# Nanobody design against MSH4

The target is the DNA mismatch repair protein MSH4 from rosids, possibly a single domain of it.

Target sequence: MEDDGRERSSFVIGLIENRAKEVGVAAFDLRLASLHLSQYIETSSSYQNTKTLLHFYDPMVIIVSPNKLAPDGMVGVSELVDRFYFAVKKVVMARSCFDDTKGAVLIKNLAAKEPSALGLDTYYKQYYLCLAAAAATIKWYFQT

Starting nanobody sequence: EVQLVESGGGLVQAGGSLRLSCVASGISISGRTMAWYRQPPGNERDWVATIESRGTSYADSVKGRFTVSRDNAKNTLYLQMNSLEPEDTATYYCWDDLYDIWGQGTLVTVSS

Modelled complex:
Amino acid sequence: MEDDGRERSSFVIGLIENRAKEVGVAAFDLRLASLHLSQYIETSSSYQNTKTLLHFYDPMVIIVSPNKLAPDGMVGVSELVDRFYFAVKKVVMARSCFDDTKGAVLIKNLAAKEPSALGLDTYYKQYYLCLAAAAATIKWYFQT
Amino acid sequence: EVQLVESGGGLVQAGGSLRLSCVASGISISGRTMAWYRQPPGNERDWVATIESRGTSYADSVKGRFTVSRDNAKNTLYLQMNSLEPEDTATYYCWDDLYDIWGQGTLVTVSS
């Protein structure tokens, strides 16, 4: 039993990957209205870093882009979700929703409204995949 | 509205050098996974080089001769090509992984 006084979070997570085995993550906590951004490399086909992150956030919804058919054997995060997180609701959003330029505007607007976030928009300019994930996740949130 | 525009191609003698440019608009290239491909006349498009946030990688046929780099201030990706050989003759393309878009290409012809 994991209930030791800790409150389980109500996270919605967007995931996007590139061909260099980098994964961008935007975790939006519906209860706290907080957005957590991460970008990292998967050094193996097991996606161990992504699995660790998904275990930590325990999301209600996972948002992914459509898989590309990749002859090089690349395993997409959508297939990871189907194989290991089949009990979690998966939402597939069009690739155009994973727009890092819109994500950057979103973060910049939050920084202008929330002074404690001012340093994040400069830091995350070089981490474009988590910005793309943020754009998709927030778009989904406002559509529901 | 994301666009990639290659330039710098031309006719060059074997053993010579050439620098290709890819100017991006609508995105910042900083930290972005991007690549150069080439299509020799009458052949398939071949991977040449990749740049990502931590480093670069190259096809065996160009390793040691070609260098990919970027200038974030100019939002431009470069391919420095040294010790050119006739088999390097191709149309060279810049590619962005996230948007899966290509430039129009720039022709490199290596003579003799």
């Amino acid at each position: 039993m994991e209930d030791d006084g800790r409150e389980r979070s109500s996270f919605v997570i967007g995931l996007i990957e590139n061909r260099a085995k980098e994964v961008g993550v935007a975790a939006f906590d519906l209860r706290l209205a907080s957005l957590h951004l991460s970008q990292y490399i998967e050094t193996s086909s097991s996606y161990q870093n992504t699995k660790t992150l998904l275990h930590f956030y325990d999301p209600m919804v996972i948002i992914v882009s459509p898989n590309k058919l990749a002859p090089d054997g690349m395993v997409g995060v959508s297939e990871l979700v189907d194989r290991f997180y089949f009990a979690v609701k998966k939402v597939v959003m069009a690739r155009s929703c994973f727009d890092d330029t819109k994500g950057a505007v979103l973060i910049k607007n939050l920084a202008a409204k929330e002074p404690s976030a001012l340093g994040l928009d400069t830091y995350y300019k070089q981490y474009y995949l988590c910005l793309a994930a943020a754009a998709a996740t927030i778009k989904w949130y406002f559509q529901t | 509205e994301v666009q990639l525009v290659e330039s710098g191609g031309g006719l060059v003698q074997a053993g010579g050098s050439l620098r290709l440019s890819c100017v991006a608009s609508g995105i910042s290239i900083s930290g972005r996974t991007m690549a150069w491909y080439r299509q020799p006349p009458g052949n398939e498009r071949d991977w040449v080089a990749t740049i990502e946030s931590r480093g670069t990688s190259y096809a065996d046929s160009v390793k040691g001769r070609f260098t990919v780099s970027r200038d974030n201030a100019k939002n431009t990706l470069y391919l420095q090509m040294n010790s050119l050989e006739p088999e390097d003759t191709a149309t060279y393309y810049c590619w962005d992984d996230l948007y899966d878009i290509w430039g129009q290409g720039t022709l490199v012809t290596v003579s003799s």

The site spans strands, loops and helices. It includes target Asn18, Arg19, Ala20 and Glu22, a charged stretch carrying target Arg95, Asp99 and Asp100, and a largely nonpolar patch of target Ile16, Tyr128 and Ala132. Numbering is sequential along each chain and follows no antibody scheme, and every mutation is in the binder. All structures and binding outcomes here are computed, not measured.

## Valine in place of Glu52, histidine in place of Ser53

In CDR2, Glu52 rests against target Ala20, near the like charge of target Glu22, to which Ser53 hydrogen-bonds. The calculation strongly disfavors this variant against the starting design, and no reliable pose emerges. Losing the hydrogen bond may outweigh any relief of repulsion, though the two mutations cannot be separated.

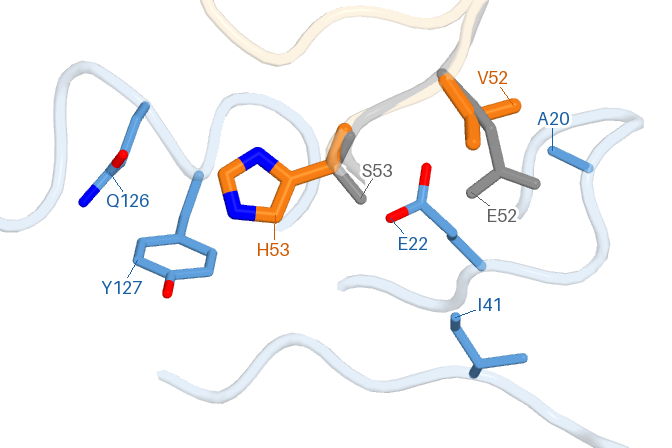
Val52 and His53 overlaid on the earlier pose near target Ala20 and Glu22, with old side chains gray, new ones orange and target residues blue. Dashes in these pictures mark polar contacts in a single prediction; the text goes by what most predictions agree on, which may be fewer bonds.

## Glutamine in place of Leu98, valine in place of Tyr99

In CDR3, Leu98 lies against target Asp100, Tyr128 and Ala132, while Tyr99 hydrogen-bonds to target Asp99 and Asp100. The pair is predicted to weaken binding greatly, leaving no dependable complex. Plausibly, glutamine is too polar for its patch, while valine offers the aspartates no side-chain donor.

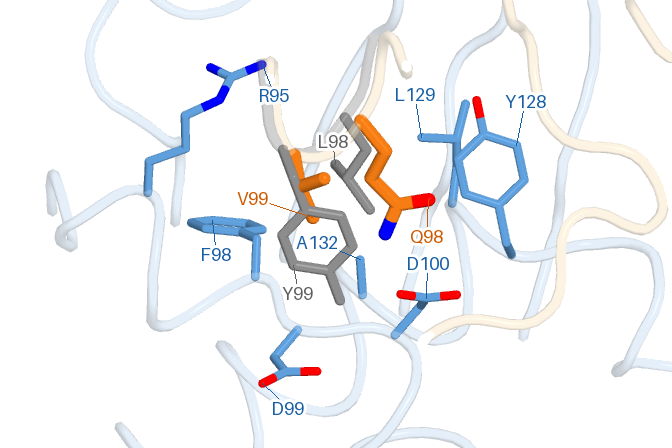
Gln98 and Val99 overlaid on the earlier pose near target Asp99, Asp100 and Tyr128.

## Glutamate in place of Asp100

The binder's Asp100, in CDR3, makes no steady contact with the target. Glutamate here is predicted to strengthen binding, and the variant becomes the incumbent, the best design so far and the basis for further mutations. Glu100 lies against target Arg95 and forms a salt bridge with it, probably because the extra methylene brings the charge within reach. Binder Asp97 also gains a salt bridge to that arginine.

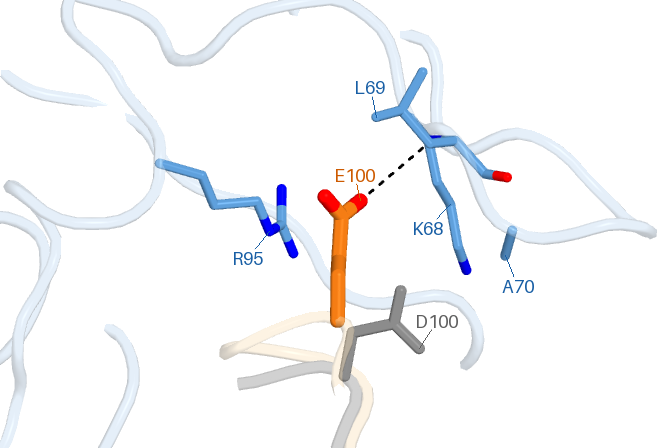
Glutamate in place of binder Asp100, with target Lys68 and Arg95.

## Phenylalanine in place of Tyr99, leucine in place of Glu100

Tyr99 hydrogen-bonds to target Asp99 and Asp100, and Glu100 pairs with target Arg95. This variant is heavily disfavored by the calculation and cannot be placed with confidence. Removing both hydroxyl and carboxylate likely leaves this charged stretch short of partners.

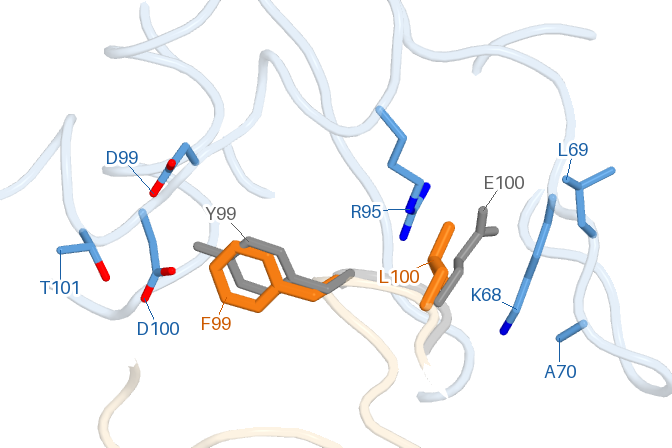
Phe99 and Leu100 overlaid on the earlier pose near target Arg95, Asp99 and Asp100.

## Asparagine in place of Thr33, proline in place of Trp95

Thr33, in CDR1, hydrogen-bonds to target Asn18 and, through its backbone, to target Tyr128. Both it and Trp95, in CDR3, touch target Arg19. Binding is predicted to weaken sharply, and the pose is uncertain. Proline may distort the base of CDR3, but asparagine could also contribute.

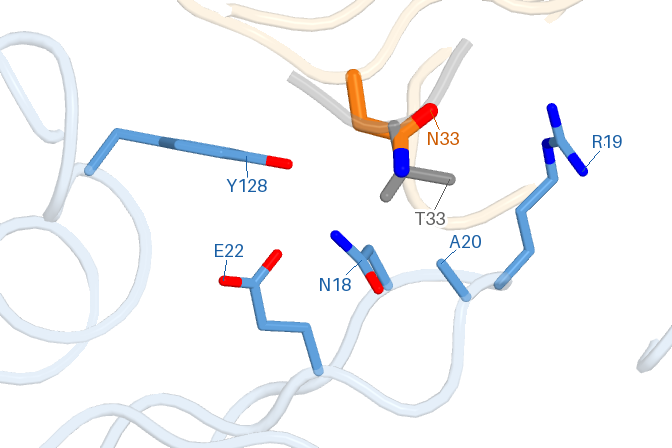
Asparagine in place of Thr33, with target Asn18, Arg19 and Tyr128.

## Phenylalanine in place of Leu98

Leu98 contacts target Asp100, Tyr128 and Ala132, and its backbone hydrogen-bonds to target Arg95. The calculation strongly disfavors phenylalanine and finds no convincing pose. Since both residues are hydrophobic, size or shape is the likely problem.

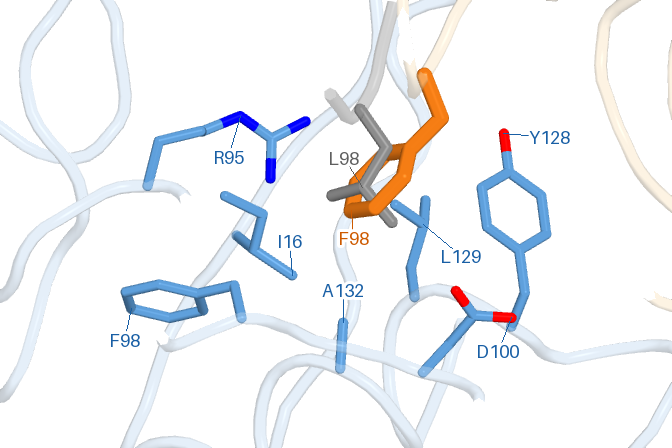
Phenylalanine in place of Leu98, with target Ile16, Tyr128 and Ala132.

## Alanine in place of Arg32

Arg32, in CDR1, forms a salt bridge with target Asp100 and leans on target Tyr128. Trimming it to alanine is predicted to weaken binding severely. No reliable complex remains, suggesting that the charge, the long side chain or both anchor this loop.

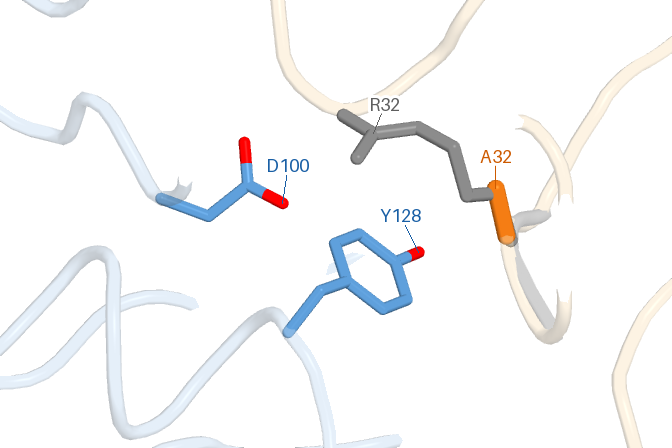
Ala32 overlaid on the earlier pose near target Asp100 and Tyr128.

## Leucine in place of Asp97

Asp97, in CDR3, touches target Asn18 and Arg19, hydrogen-bonds to the latter's backbone and pairs with target Arg95. Leucine is strongly disfavored by the calculation, with no settled pose. A hydrocarbon side chain probably cannot satisfy such polar surroundings.

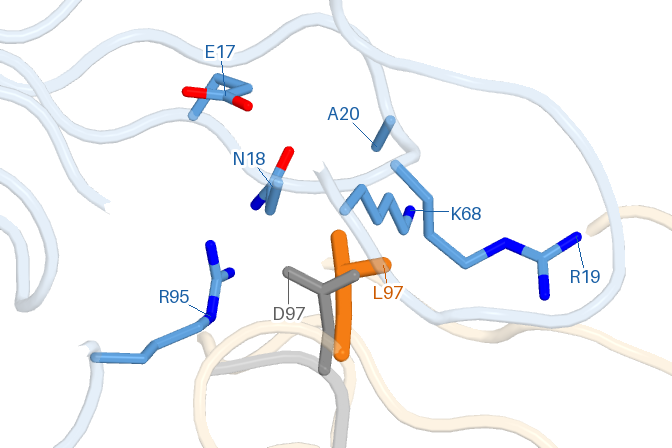
Leu97 overlaid on the earlier pose near target Asn18, Arg19 and Arg95.

## Serine in place of Thr50, valine in place of Leu98

Thr50, in CDR2, only grazes target Arg19, whereas Leu98 sits against target Asp100, Tyr128 and Ala132. Together the mutations are predicted to weaken binding greatly, and the binder's placement becomes unclear. Valine may be too short for the patch, although an effect of serine is not excluded.

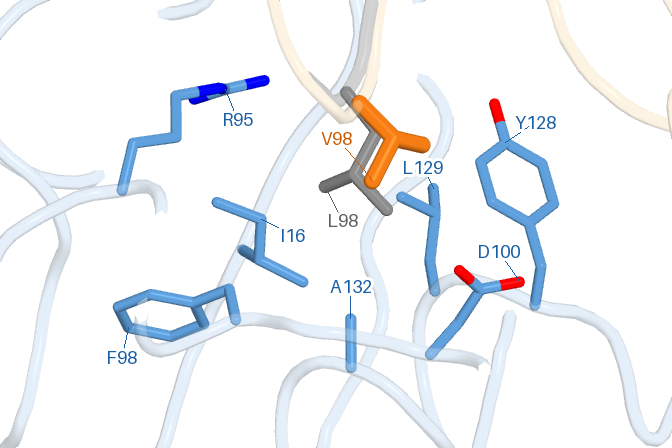
Val98 overlaid on the earlier pose near target Tyr128 and Ala132.

## Arginine in place of both Ser53 and Tyr99

Ser53 hydrogen-bonds to target Glu22, and Tyr99 to target Asp99 and Asp100. The calculation strongly favors this variant, which becomes the incumbent. Arg53 forms a salt bridge with target Glu22, hydrogen-bonds to the backbone of target Gln126 and touches target Tyr127. Arg99 pairs with both aspartates and hydrogen-bonds to target Thr101. Matching acids with positive charges likely explains the gain, though neither arginine can be credited alone.

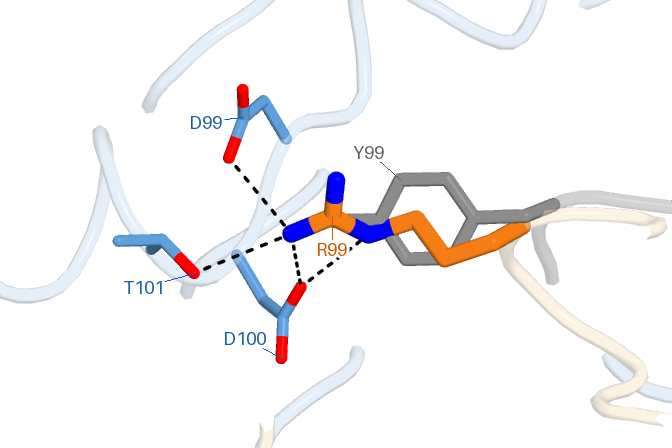
Arginine in place of Tyr99, with target Asp99, Asp100 and Thr101.

## Phenylalanine in place of Leu98, alongside Arg53 and Arg99

Leu98 now touches target Ile16 as well as target Asp100, Tyr128 and Ala132. Phenylalanine is again predicted to weaken binding greatly. The ring reaches target Leu129, but the backbone hydrogen bond to target Arg95 disappears, as do contacts from binder Tyr37 and Trp95 to target Arg19. The added bulk seems to displace neighboring parts of the interface.

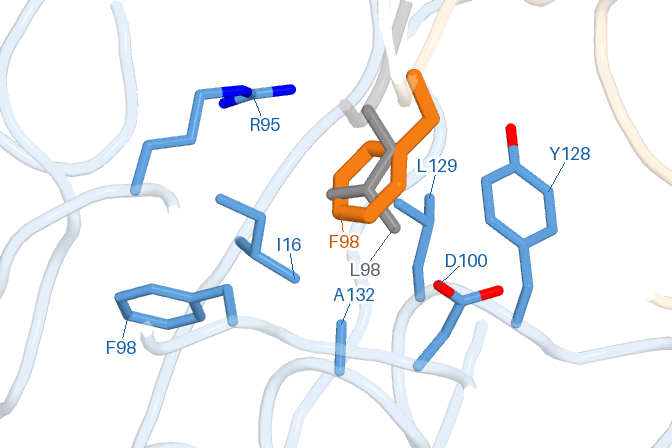
Phenylalanine in place of Leu98, with target Ile16, Arg95 and Leu129.

## Valine in place of Thr33, glutamate in place of Asp97

Thr33 hydrogen-bonds to target Asn18, and Asp97 forms salt bridges with target Arg19 and Arg95. This variant is favored by the calculation and becomes the incumbent. Both new residues rest on target Asn18 and Arg19, and Glu97 keeps the hydrogen bond to the latter's backbone. Yet both salt bridges, the threonine's side-chain hydrogen bond and one from binder Tyr37 to target Arg19 are lost, so the contacts do not readily explain the gain.

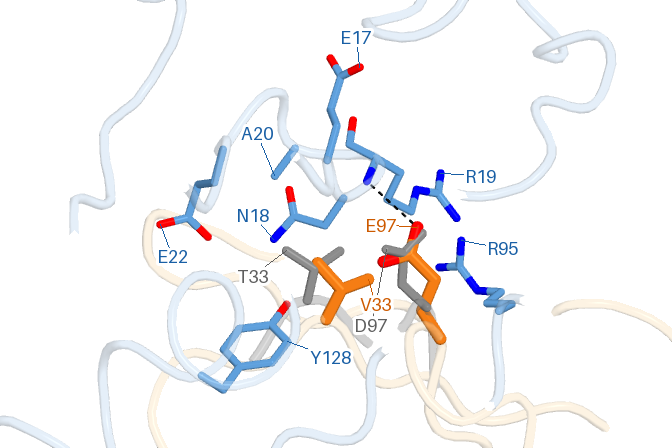
Val33 and Glu97 in place of threonine and aspartate, with target Asn18, Arg19 and Arg95.

## Alanine in place of Arg54

Arg54, in CDR2, rests against target Ile41. Predicted binding is essentially unchanged with alanine, and the incumbent stays. Ala54 has no steady target contact, which suggests that the original one contributes little.

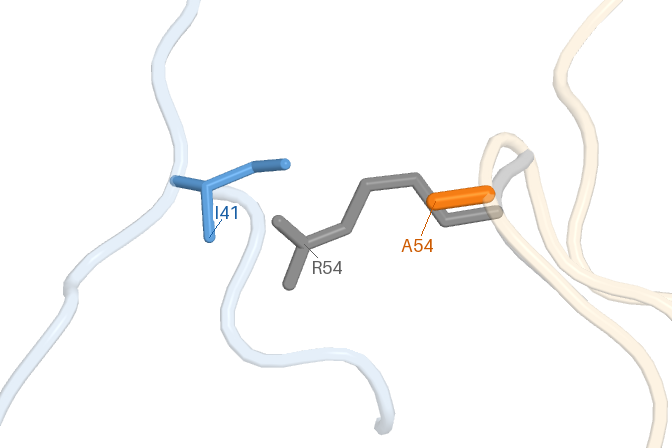
Alanine in place of Arg54, with target Ile41.

## Leucine in place of Arg32, lysine in place of Glu97

Arg32 pairs with target Asp100, and Glu97 hydrogen-bonds to the backbone of target Arg19. The calculation heavily disfavors the variant and yields no trustworthy pose. Leucine cannot form the salt bridge, and lysine may be repelled by target Arg19 and Arg95.

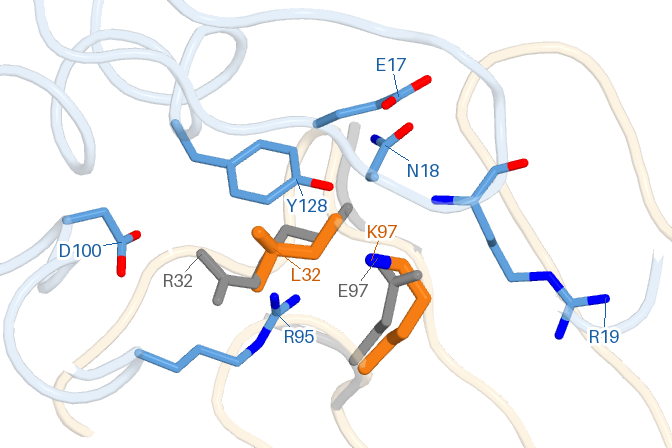
Leu32 and Lys97 overlaid on the earlier pose near target Arg19, Arg95 and Asp100.

## Threonine in place of Leu98

In the incumbent, Leu98 contacts target Ile16, Asp100 and Tyr128. Threonine is predicted to weaken binding by a wide margin. It keeps the backbone hydrogen bond to target Arg95 but otherwise touches only target Tyr128, so a small, polar side chain probably underfills the patch.

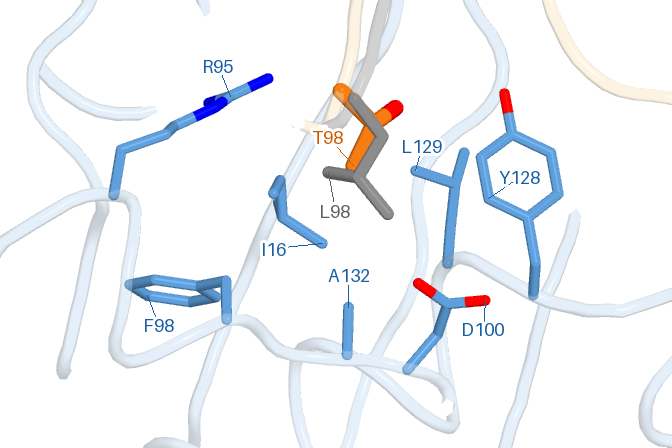
Threonine in place of Leu98, with target Ile16, Arg95 and Tyr128.

## Alanine in place of Gly31, glutamine in place of Arg32

Gly31, in CDR1, brushes target Glu22 and Tyr128, while Arg32 pairs with target Asp100 and lies on the same tyrosine. The variant is strongly disfavored by the calculation. Ala31 touches target Gln126, and Gln32 keeps the tyrosine contact but offers the aspartate only a hydrogen bond. Binder Glu100 also loses its salt bridge to target Arg95. The missing charge at position 32 is a likely cause, consistent with alanine and leucine there, though Ala31 may contribute.

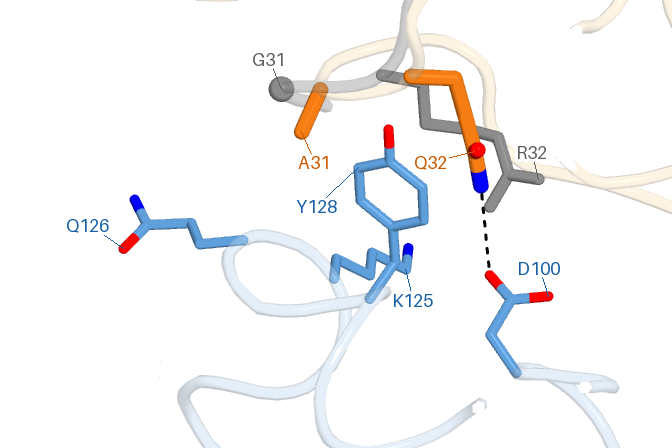
Ala31 and Gln32 in place of glycine and arginine, with target Asp100, Gln126 and Tyr128.

## Glycine in place of Ser30, leucine in place of Val33

Ser30, in CDR1, skims target Lys125, Gln126 and Tyr128, and Val33 rests on target Asn18 and Arg19. The calculation shows no clear preference, so the incumbent stays. Gly30 remains peripheral, while Leu33 adds contact with target Ala20 and keeps the backbone hydrogen bond to target Tyr128. Both positions appear to allow some variation, unless their effects cancel.

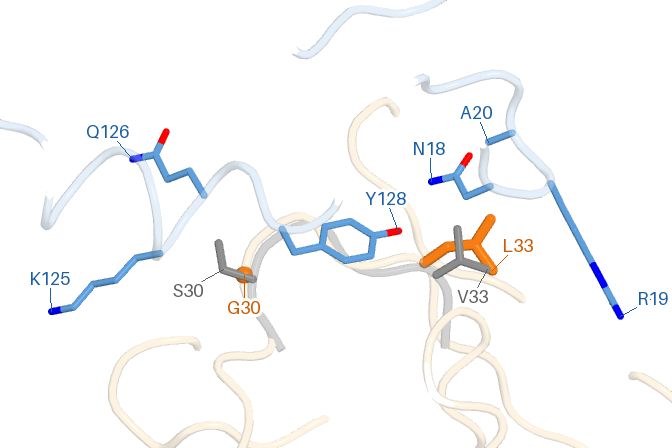
Gly30 and Leu33 in place of serine and valine, with target Asn18, Ala20 and Gln126.

## The final design and what the target wants

Final sequence: EVQLVESGGGLVQAGGSLRLSCVASGISISGRVMAWYRQPPGNERDWVATIERRGTSYADSVKGRFTVSRDNAKNTLYLQMNSLEPEDTATYYCWDELREIWGQGTLVTVSS

The best design carries Val33, Arg53, Glu97, Arg99 and Glu100. It is predicted to bind far more strongly than the starting design, with a confidently modelled interface.

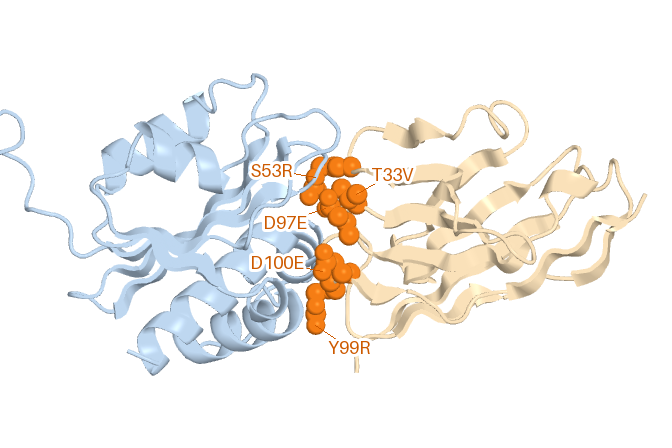
The final complex, with the target pale blue, the binder pale orange and side chains that differ from the start as orange spheres.

The predictions favor complementary charges around one well-fitted hydrophobic residue. On the binder, that means arginines at 32, 53 and 99, facing target Asp100, Glu22 and the Asp99–Asp100 pair respectively. It also means glutamate at 100 to reach target Arg95, and an acidic residue at 97 for the backbone of target Arg19. Leucine is preferred at 98, against target Ile16 and Tyr128. Binder position 33 accommodates valine or leucine, while 30 and 54 appear less demanding.

The calculations argue against aromatic, shorter or polar replacements for binder Leu98, removing the charge at 32, and nonpolar or positive residues at 97. Nonpolar residues at 99 and 100, Val52 with His53, and Asn33 with Pro95 are also disfavored, though each of these is seen only in double mutations.